The target is a cadherin domain of human protocadherin Fat 4.

Target sequence: PPGDIFKSIVENIPIGTSVISVTAHDPDADINGQLSYTIIQQMPRGNHFTIDEVKGTIYTNAEIDREFANLFELTVKANDQAVPIETRRYALKNVTILVTDLNDNVPMF

Starting nanobody (VHH), numbered sequentially like the target: QVQLQESGGGSVQAGGSLRLSCVASGSFSRILGADWYRQAPGKQRELVAGIYFLGGTTYGDFVKGRFTISRDNAKNTVYLQMDSLKPEDTAVYYCAAGFLDDDGDAYDYWGHGTQVTVSS

In silico complex, binder last:
């Protein structure tokens, strides 16, 4: 499949919970080069997720309420740390996060 | 610079339909995703619908089944088809979208809003 990244989480997951990690590599391969990760857009708008700029791990940053939205799309930017800053290169990756209910109703006969 | 222009608002009787449009123009490398929000006087702004770069859609719980978001990428336009309108749908509807510049930075822009009024 394409490089799309998908993850499901339950609503009301605790704030600060690890959701998924994204990883990019620098094709110009200075193996000492470290990439920096940022979320440059979240849809719906807000600060529901944050990213560890070094590890690329995405965490919840606000209460996730399925009534607000059941689908989030994040655009993550990975850039090299070249100097001077104006020579830096970047790559983008989109991450889709689905929000599911907690457990359903009690079973019935 | 980027501009979002909403159109299609107006007054309609309950049970009627309206189609909102949001046209993006200006200088940008690519559009990321777009959504519609609404705000009635004295209430918090709430998500109506979103359509995302990868094609996913979401709707606010209050909307399920009555509204449909869609887009025409060739025209940089996002639509909100609103059917079976109710007086509680009366609000200003705002389009918002993210845009990517040549340096890989994203910027959000909001339209000015279009009034939707539904009479009982």
């Amino acid at each position: 499949p394409p490089g799309d990244i998908f993850k499901s989480i339950v609503e009301n997951i605790p704030i600060g919970t690890s959701v998924i990690s994204v990883t990019a590599h620098d094709p110009d391969a200075d193996i000492n080069g470290q990439l920096s990760y940022t979320i440059i857009q979240q849809m719906p708008r807000g600060n529901h997720f944050t990213i560890d700029e070094v590890k690329g791990t995405i965490y919840t940053n606000a209460e996730i309420d399925r009534e607000f939205a059941n689908l989030f799309e994040l655009t993550v930017k990975a850039n090299d740390q070249a100097v001077p800053i104006e020579t830096r290169r970047y790559a983008l990756k989109n991450v889709t996060i689905l929000v599911t209910d907690l457990n359903d109703n009690v079973p019935m006969f | 610079q980027v501009q979002l222009q909403e159109s299609g608002g107006g007054s309609v009787q309950a049970g009627g339909s309206l189609r909102l449009s949001c046209v993006a123009s200006g200088s940008f490398s690519r559009i990321l995703g777009a959504d519609w929000y609404r705000q009635a006087p004295g209430k918090q702004r709430e998500l109506v619908a979103g359509i995302y770069f990868l094609g996913g859609t979401t709707y606010g719980d209050f909307v399920k089944g009555r509204f449909t978001i869609s887009r025409d990428n060739a025209k940089n336009t996002v639509y909100l088809q609103m059917d079976s309108l109710k007086p509680e749908d009366t609000a200003v509807y705002y389009c918002a979208a993210g845009f990517l510049d040549d340096d890989g930075d994203a910027y959000d822009y909001w339209g000015h809003g279009t009034q939707v009024t539904v009479s009982s």

All structures here are computer models, and every effect on binding is a prediction from scoring their interfaces, not a measurement.

## Mutant 1: T58->N/D101->M

The binder's T58, in CDR2, hydrogen-bonds to target N70, while D101 in CDR3 has no steady contact. The double mutant scores above the starting design, and both mutations are carried forward.

N58 rests against target A69 and hydrogen-bonds to the backbone of N70 and L71; M101 makes no steady contact. An amide can both donate and accept hydrogen bonds, making N58 the likelier contributor, though the two mutations are not tested separately.

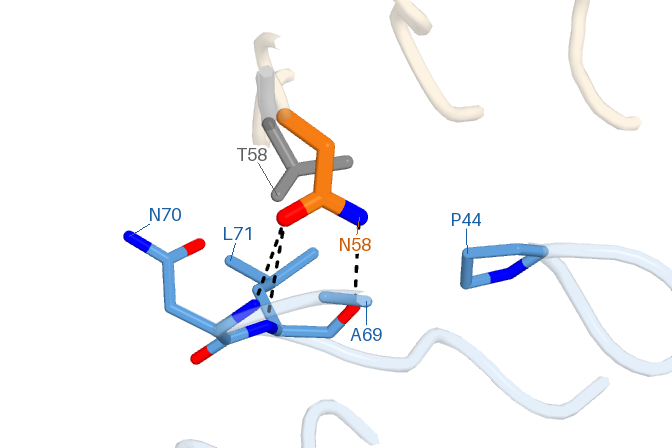
T58->N beside target P44, A69, N70 and L71, with the old side chain gray, the new one orange and target residues blue. In every panel, a dashed line is a polar contact in that particular model; some don't hold up in repeat predictions, and the text doesn't count them.

## Mutant 2: F53->R

In CDR2, F53 lies against target N94 and bonds to E73 through its backbone. With arginine here, the design scores far below the best design so far.

The backbone bond survives, but the N94 contact goes and no salt bridge to E73 appears. The flexible, charged chain seems a poor substitute for a ring that may also support the loop.

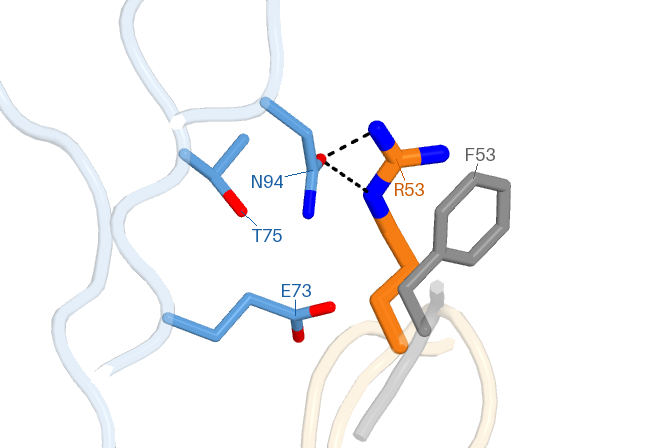
F53->R with target E73, T75 and N94.

## Mutant 3: N58->A

This mutation removes the CDR2 amide that touches target A69 and bonds to the backbone of N70 and L71. The score falls far below that of the best design so far.

A58 has no steady contact, and the binder's F53 and L54 lose interactions too. A methyl group cannot hydrogen-bond, so CDR2 probably loses an anchor.

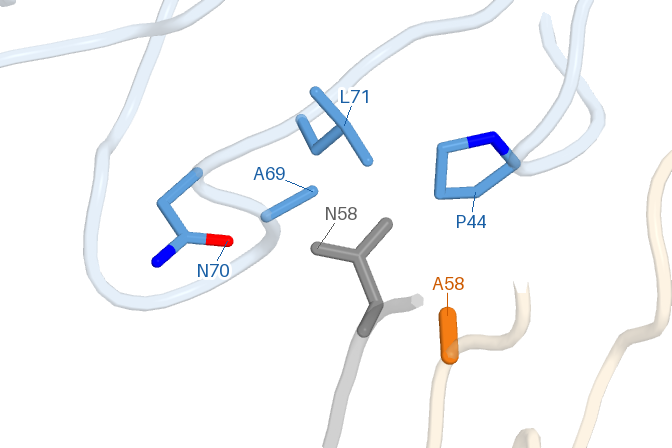
N58->A with target P44, A69, N70 and L71.

## Mutant 4: N58->S

Serine puts a small polar group in place of the same amide, which meets target A69, N70 and L71. This mutant scores well below the best design so far, another large drop.

Like alanine, S58 holds no steady contact. Polarity alone appears insufficient: the target backbone here seems to need asparagine's reach and geometry.

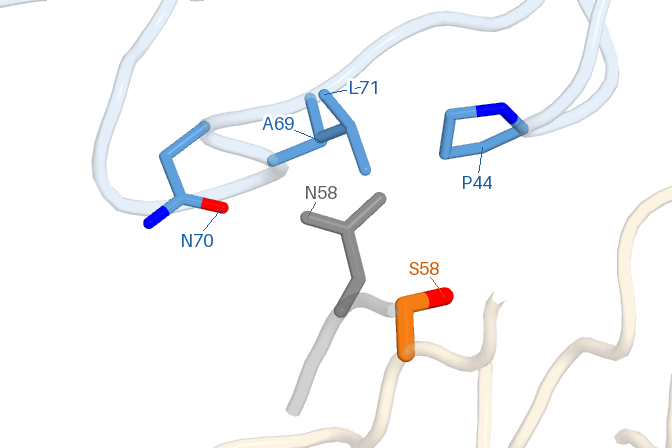
N58->S with target P44, A69, N70 and L71.

## Mutant 5: L32->R

L32 in CDR1 leans on target Q41. The arginine mutant scores about level with the best design so far, and leucine stays.

R32 hydrogen-bonds to target T75 and N94 instead, while the binder's D35 loses its salt bridge to target R45. The gains and losses may cancel.

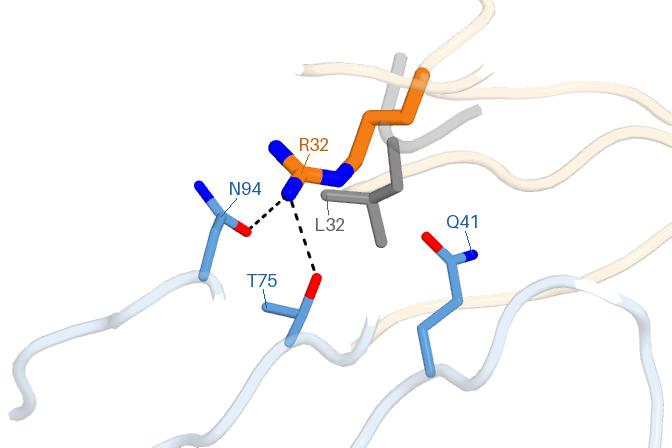
L32->R with target Q41, T75 and N94.

## Mutant 6: R30->D

This mutation reverses the charge of a CDR1 residue that only grazes target L92. It scores above the best design so far and is kept.

D30 has no steady contact, so nothing at this position explains the gain. The effect may be indirect, since the binder's framework residues Y37 and L47 now meet target R45 and P44, respectively.

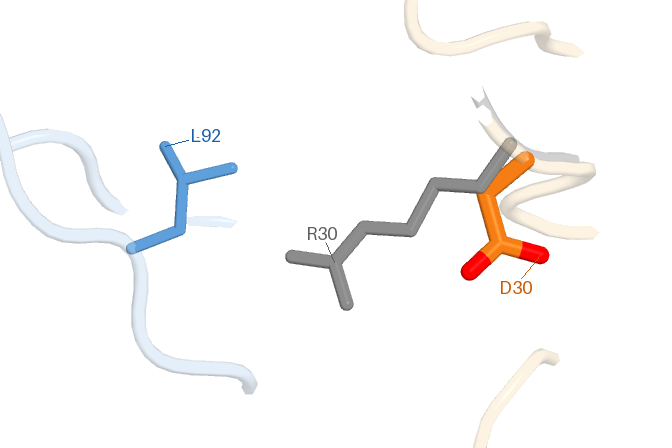
R30->D near target L92.

## Mutant 7: G56->F

G56 in CDR2 makes only marginal contact with target L71. Phenylalanine here scores below the best design so far.

The ring reaches target F6, L71 and T96, while the binder's Y52 loses touch with target P44. The added contacts do not account for the decline; the loop may need glycine's backbone freedom.

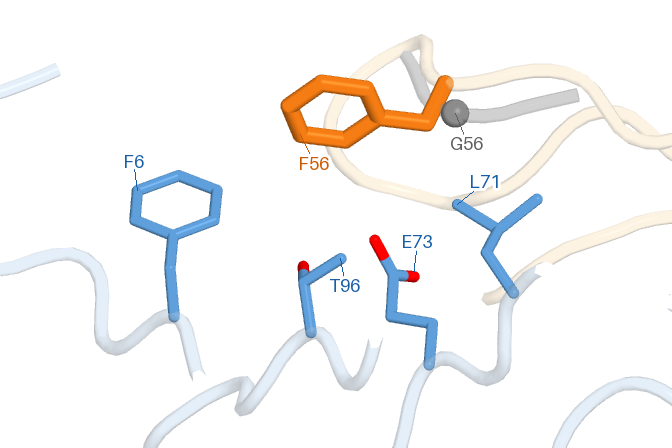
G56->F with target F6, L71, E73 and T96.

## Mutant 8: Y52->V

The ring of Y52, in CDR2, spans target M43, P44, L71 and E73. Shrinking it to valine gives a score below the best design so far.

V52 retains only M43 and E73, the binder shifts on the target, and its F53 loses the backbone bond to E73. Valine is probably too short to cover this partly hydrophobic patch and hold CDR2 in position.

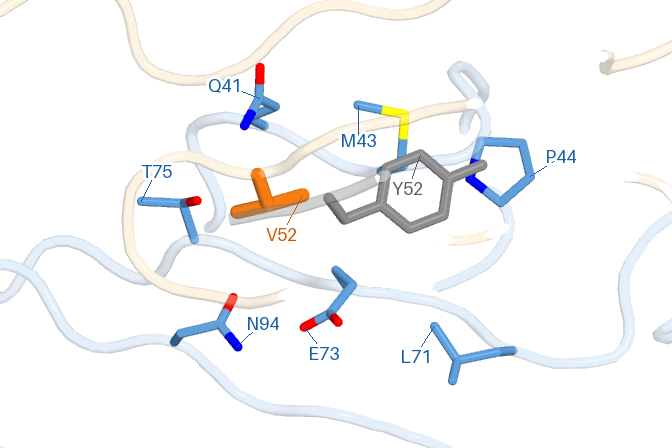
Y52->V with target Q41, M43, P44, L71, E73, T75 and N94.

## Mutant 9: G98->F

G98 in CDR3 lies near target Q41, M43 and R45 but scarcely contacts them. The mutant scores above the best design so far, so F98 is carried forward.

The ring now sits against all three, and the binder's D103 gains a backbone hydrogen bond to target K77. Phenylalanine likely fills a gap, offering a flat nonpolar face to methionine and to the long side chains of glutamine and arginine.

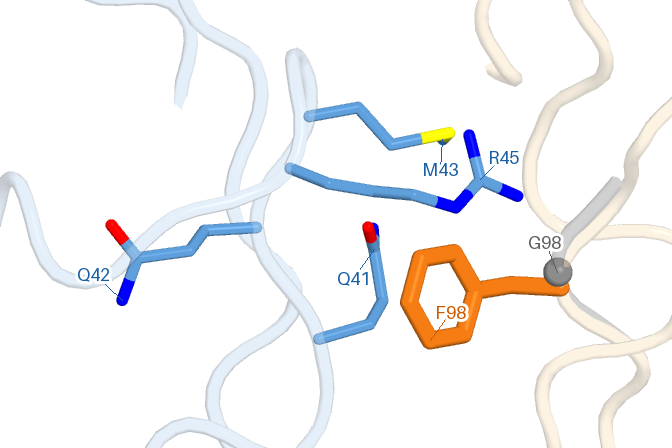
G98->F with target Q41, Q42, M43 and R45.

## Mutant 10: F98->N

A smaller, polar side chain replaces the CDR3 ring that contacts target Q41, M43 and R45. The result scores far below the best design so far.

N98 reaches only Q41, and the bond from binder D103 to target K77 disappears. This supports the idea that the site prefers a large nonpolar surface.

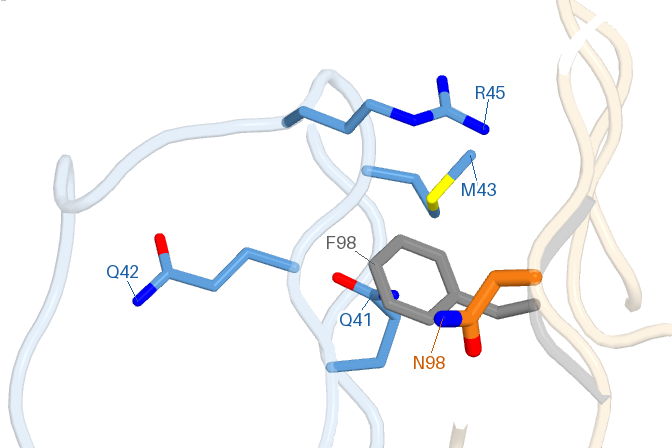
F98->N with target Q41, Q42, M43 and R45.

## Mutant 11: L54->P

L54 in CDR2 touches target D4, E73 and N94, and its backbone hydrogen-bonds to E73. Proline puts the score below that of the best design so far.

P54 only skims these residues and T96, and both backbone bonds to E73, from binder positions 53 and 54, are lost. Proline has no backbone NH and restricts the loop's shape, which probably explains this.

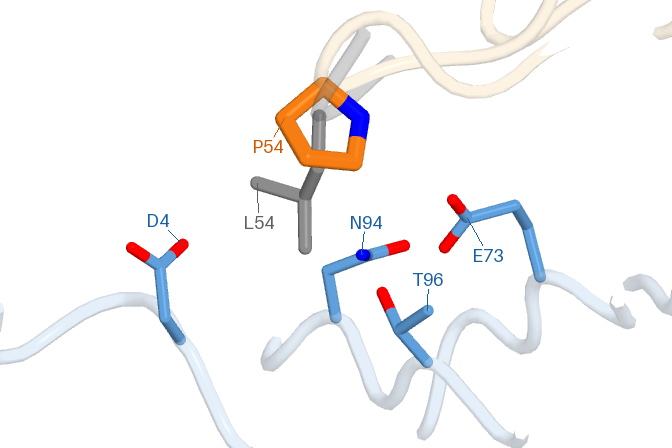
L54->P with target D4, E73, N94 and T96.

## Mutant 12: F98->L/G104->S

Both positions are in CDR3: F98 covers target Q41, M43 and R45, and the backbone of G104 bonds to target K77. Together the mutations score far below the best design so far.

The model finds no reliable placement for this binder, so new contacts cannot be read. Leucine may fit less well than the ring, or serine may disturb the loop, but neither can be singled out.

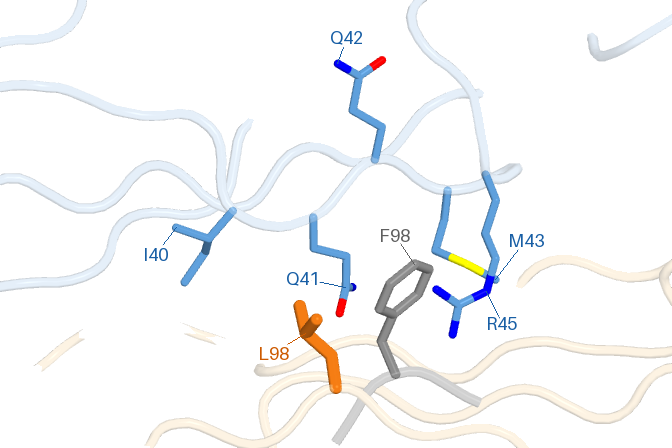
F98->L with target I40, Q41, Q42, M43 and R45.

## Mutant 13: D108->T

D108 in CDR3 lies alongside target R45 and forms a salt bridge with it. With threonine, the score drops far below the best design so far.

The modelled binding position becomes uncertain. A neutral side chain cannot make the salt bridge, which plausibly helps to hold the complex in place.

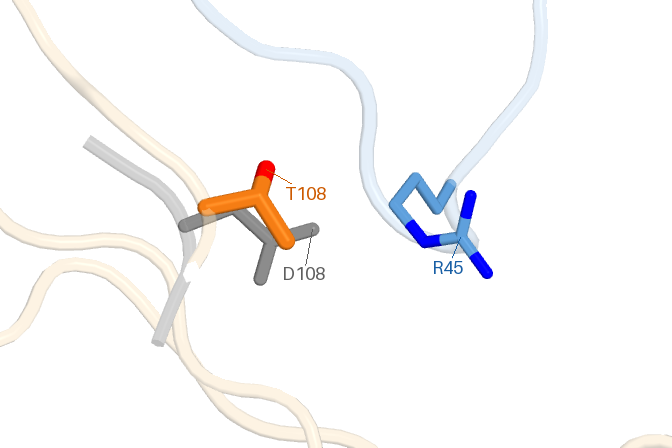
D108->T with target R45.

## Mutant 14: D102->M

D102, also in CDR3, just brushes target Y90. The methionine version scores below the best design so far.

M102 gets no better hold on Y90, and the binder's G104 loses its backbone bond to target K77. Aspartate may help shape the loop, whereas methionine adds hydrophobic surface with little to bury it against.

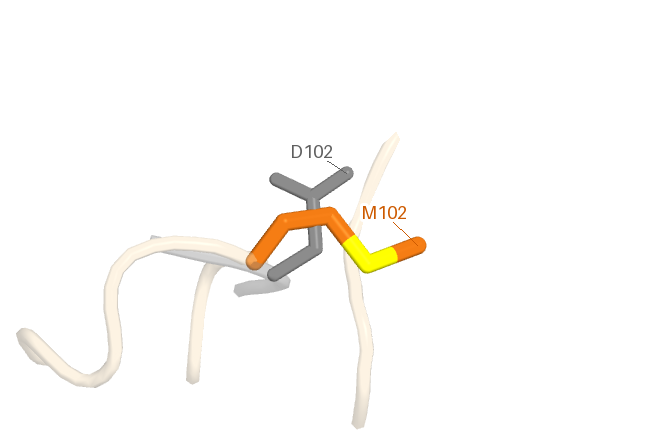
D102->M, with no target residue close enough to be drawn.

## Mutant 15: A106->L

The methyl group of A106, in CDR3, is tucked against target I40 and Q41. Enlarging it to leucine leaves the design scoring far below the best design so far.

No dependable arrangement of the complex emerges. A likely explanation is that alanine already fills the available space and leucine crowds the target strand.

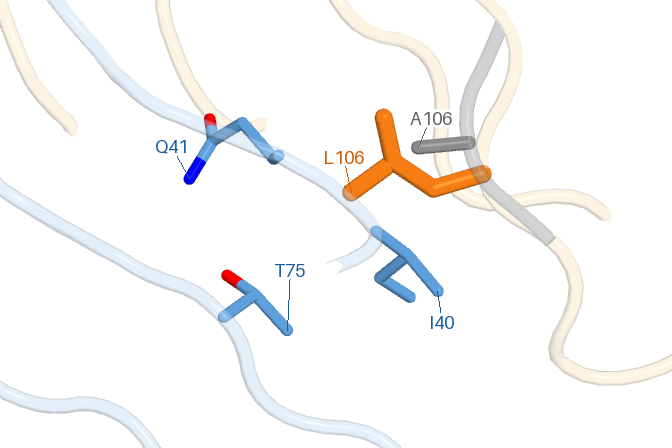
A106->L with target I40, Q41 and T75.

## Mutant 16: Y52->M/T57->R

In CDR2, Y52 now contacts target M43, L71 and E73, while T57 sits at the fringe of L71. The pair scores far below the best design so far.

M52 touches target Q41, M43 and E73 but misses L71, and R57 remains peripheral. The binder's N58 also loses its A69 contact and its bond to N70. Losing the ring may unsettle CDR2, as valine suggests, although the arginine could share the blame.

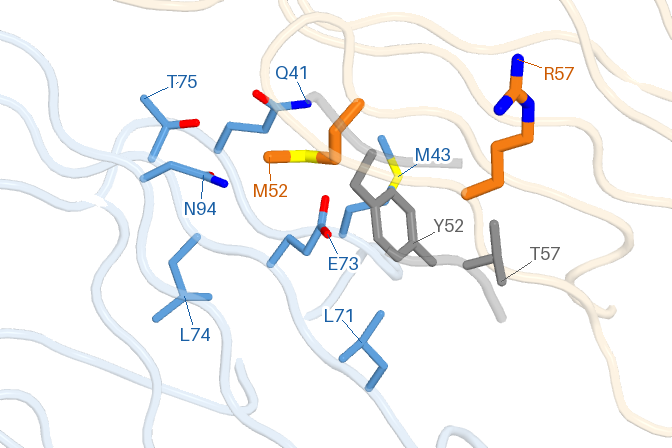
Y52->M/T57->R with target Q41, M43, L71, E73, L74, T75 and N94.

## Mutant 17: D108->E

Glutamate lengthens the CDR3 acid that pairs with target R45 by one carbon. This mutant scores far below the best design so far.

E108 keeps both the contact and the salt bridge, but binder L32, L47 and A106 lose touch with target T75, P44 and Q41, respectively. The longer chain may preserve the ion pair at the expense of the surrounding fit. Taken with threonine, this suggests that length matters as well as charge.

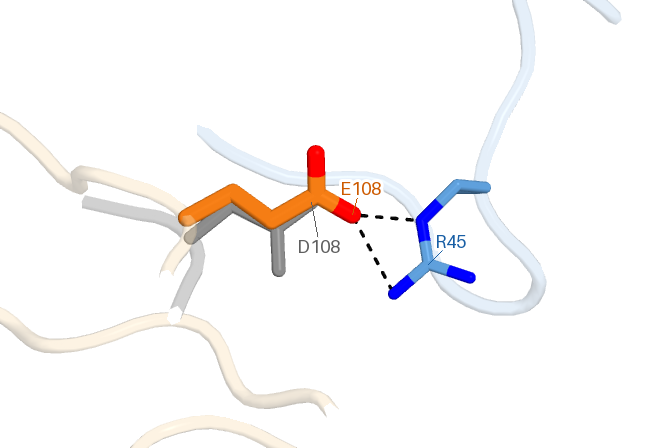
D108->E with target R45.

## What the predictions favor

The best design overall is mutant 9, which carries R30->D/T58->N/G98->F/D101->M. It scores far above the starting design, and its interface is predicted with confidence.

Final sequence: QVQLQESGGGSVQAGGSLRLSCVASGSFSDILGADWYRQAPGKQRELVAGIYFLGGTNYGDFVKGRFTISRDNAKNTVYLQMDSLKPEDTAVYYCAAFFLMDDGDAYDYWGHGTQVTVSS

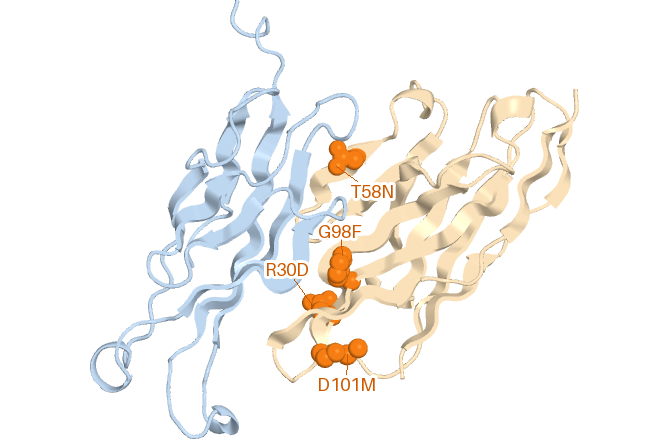
The whole final complex, with the target pale blue, the binder pale orange and side chains that differ from the start as orange spheres.

In CDR3, the predictions favor an aromatic ring at 98 over target Q41, M43 and R45, a small residue at 106 against I40 and Q41, and aspartate specifically at 108 for R45. In the final model, binder D35 and W110 also engage R45, while the backbone of D103 and G104 and the charge of D105 hold target K77.

In CDR2, they favor tyrosine at 52 across target M43, L71 and E73, and asparagine at 58 for the backbone of N70 and L71. Between these, F53 and L54 supply backbone bonds to E73. In CDR1, position 32 tolerates leucine or arginine, and aspartate is preferred to arginine at 30 for reasons the contacts leave unclear.

The changes to avoid, by these predictions, are smaller side chains at 52, 58 or 98, arginine at 53, proline at 54, bulk at 56 or 106, methionine at 102, and a neutral or longer residue at 108. Extra contacts alone do not ensure better predicted binding; the target appears to favor side chains that fit without disturbing the bonds around them.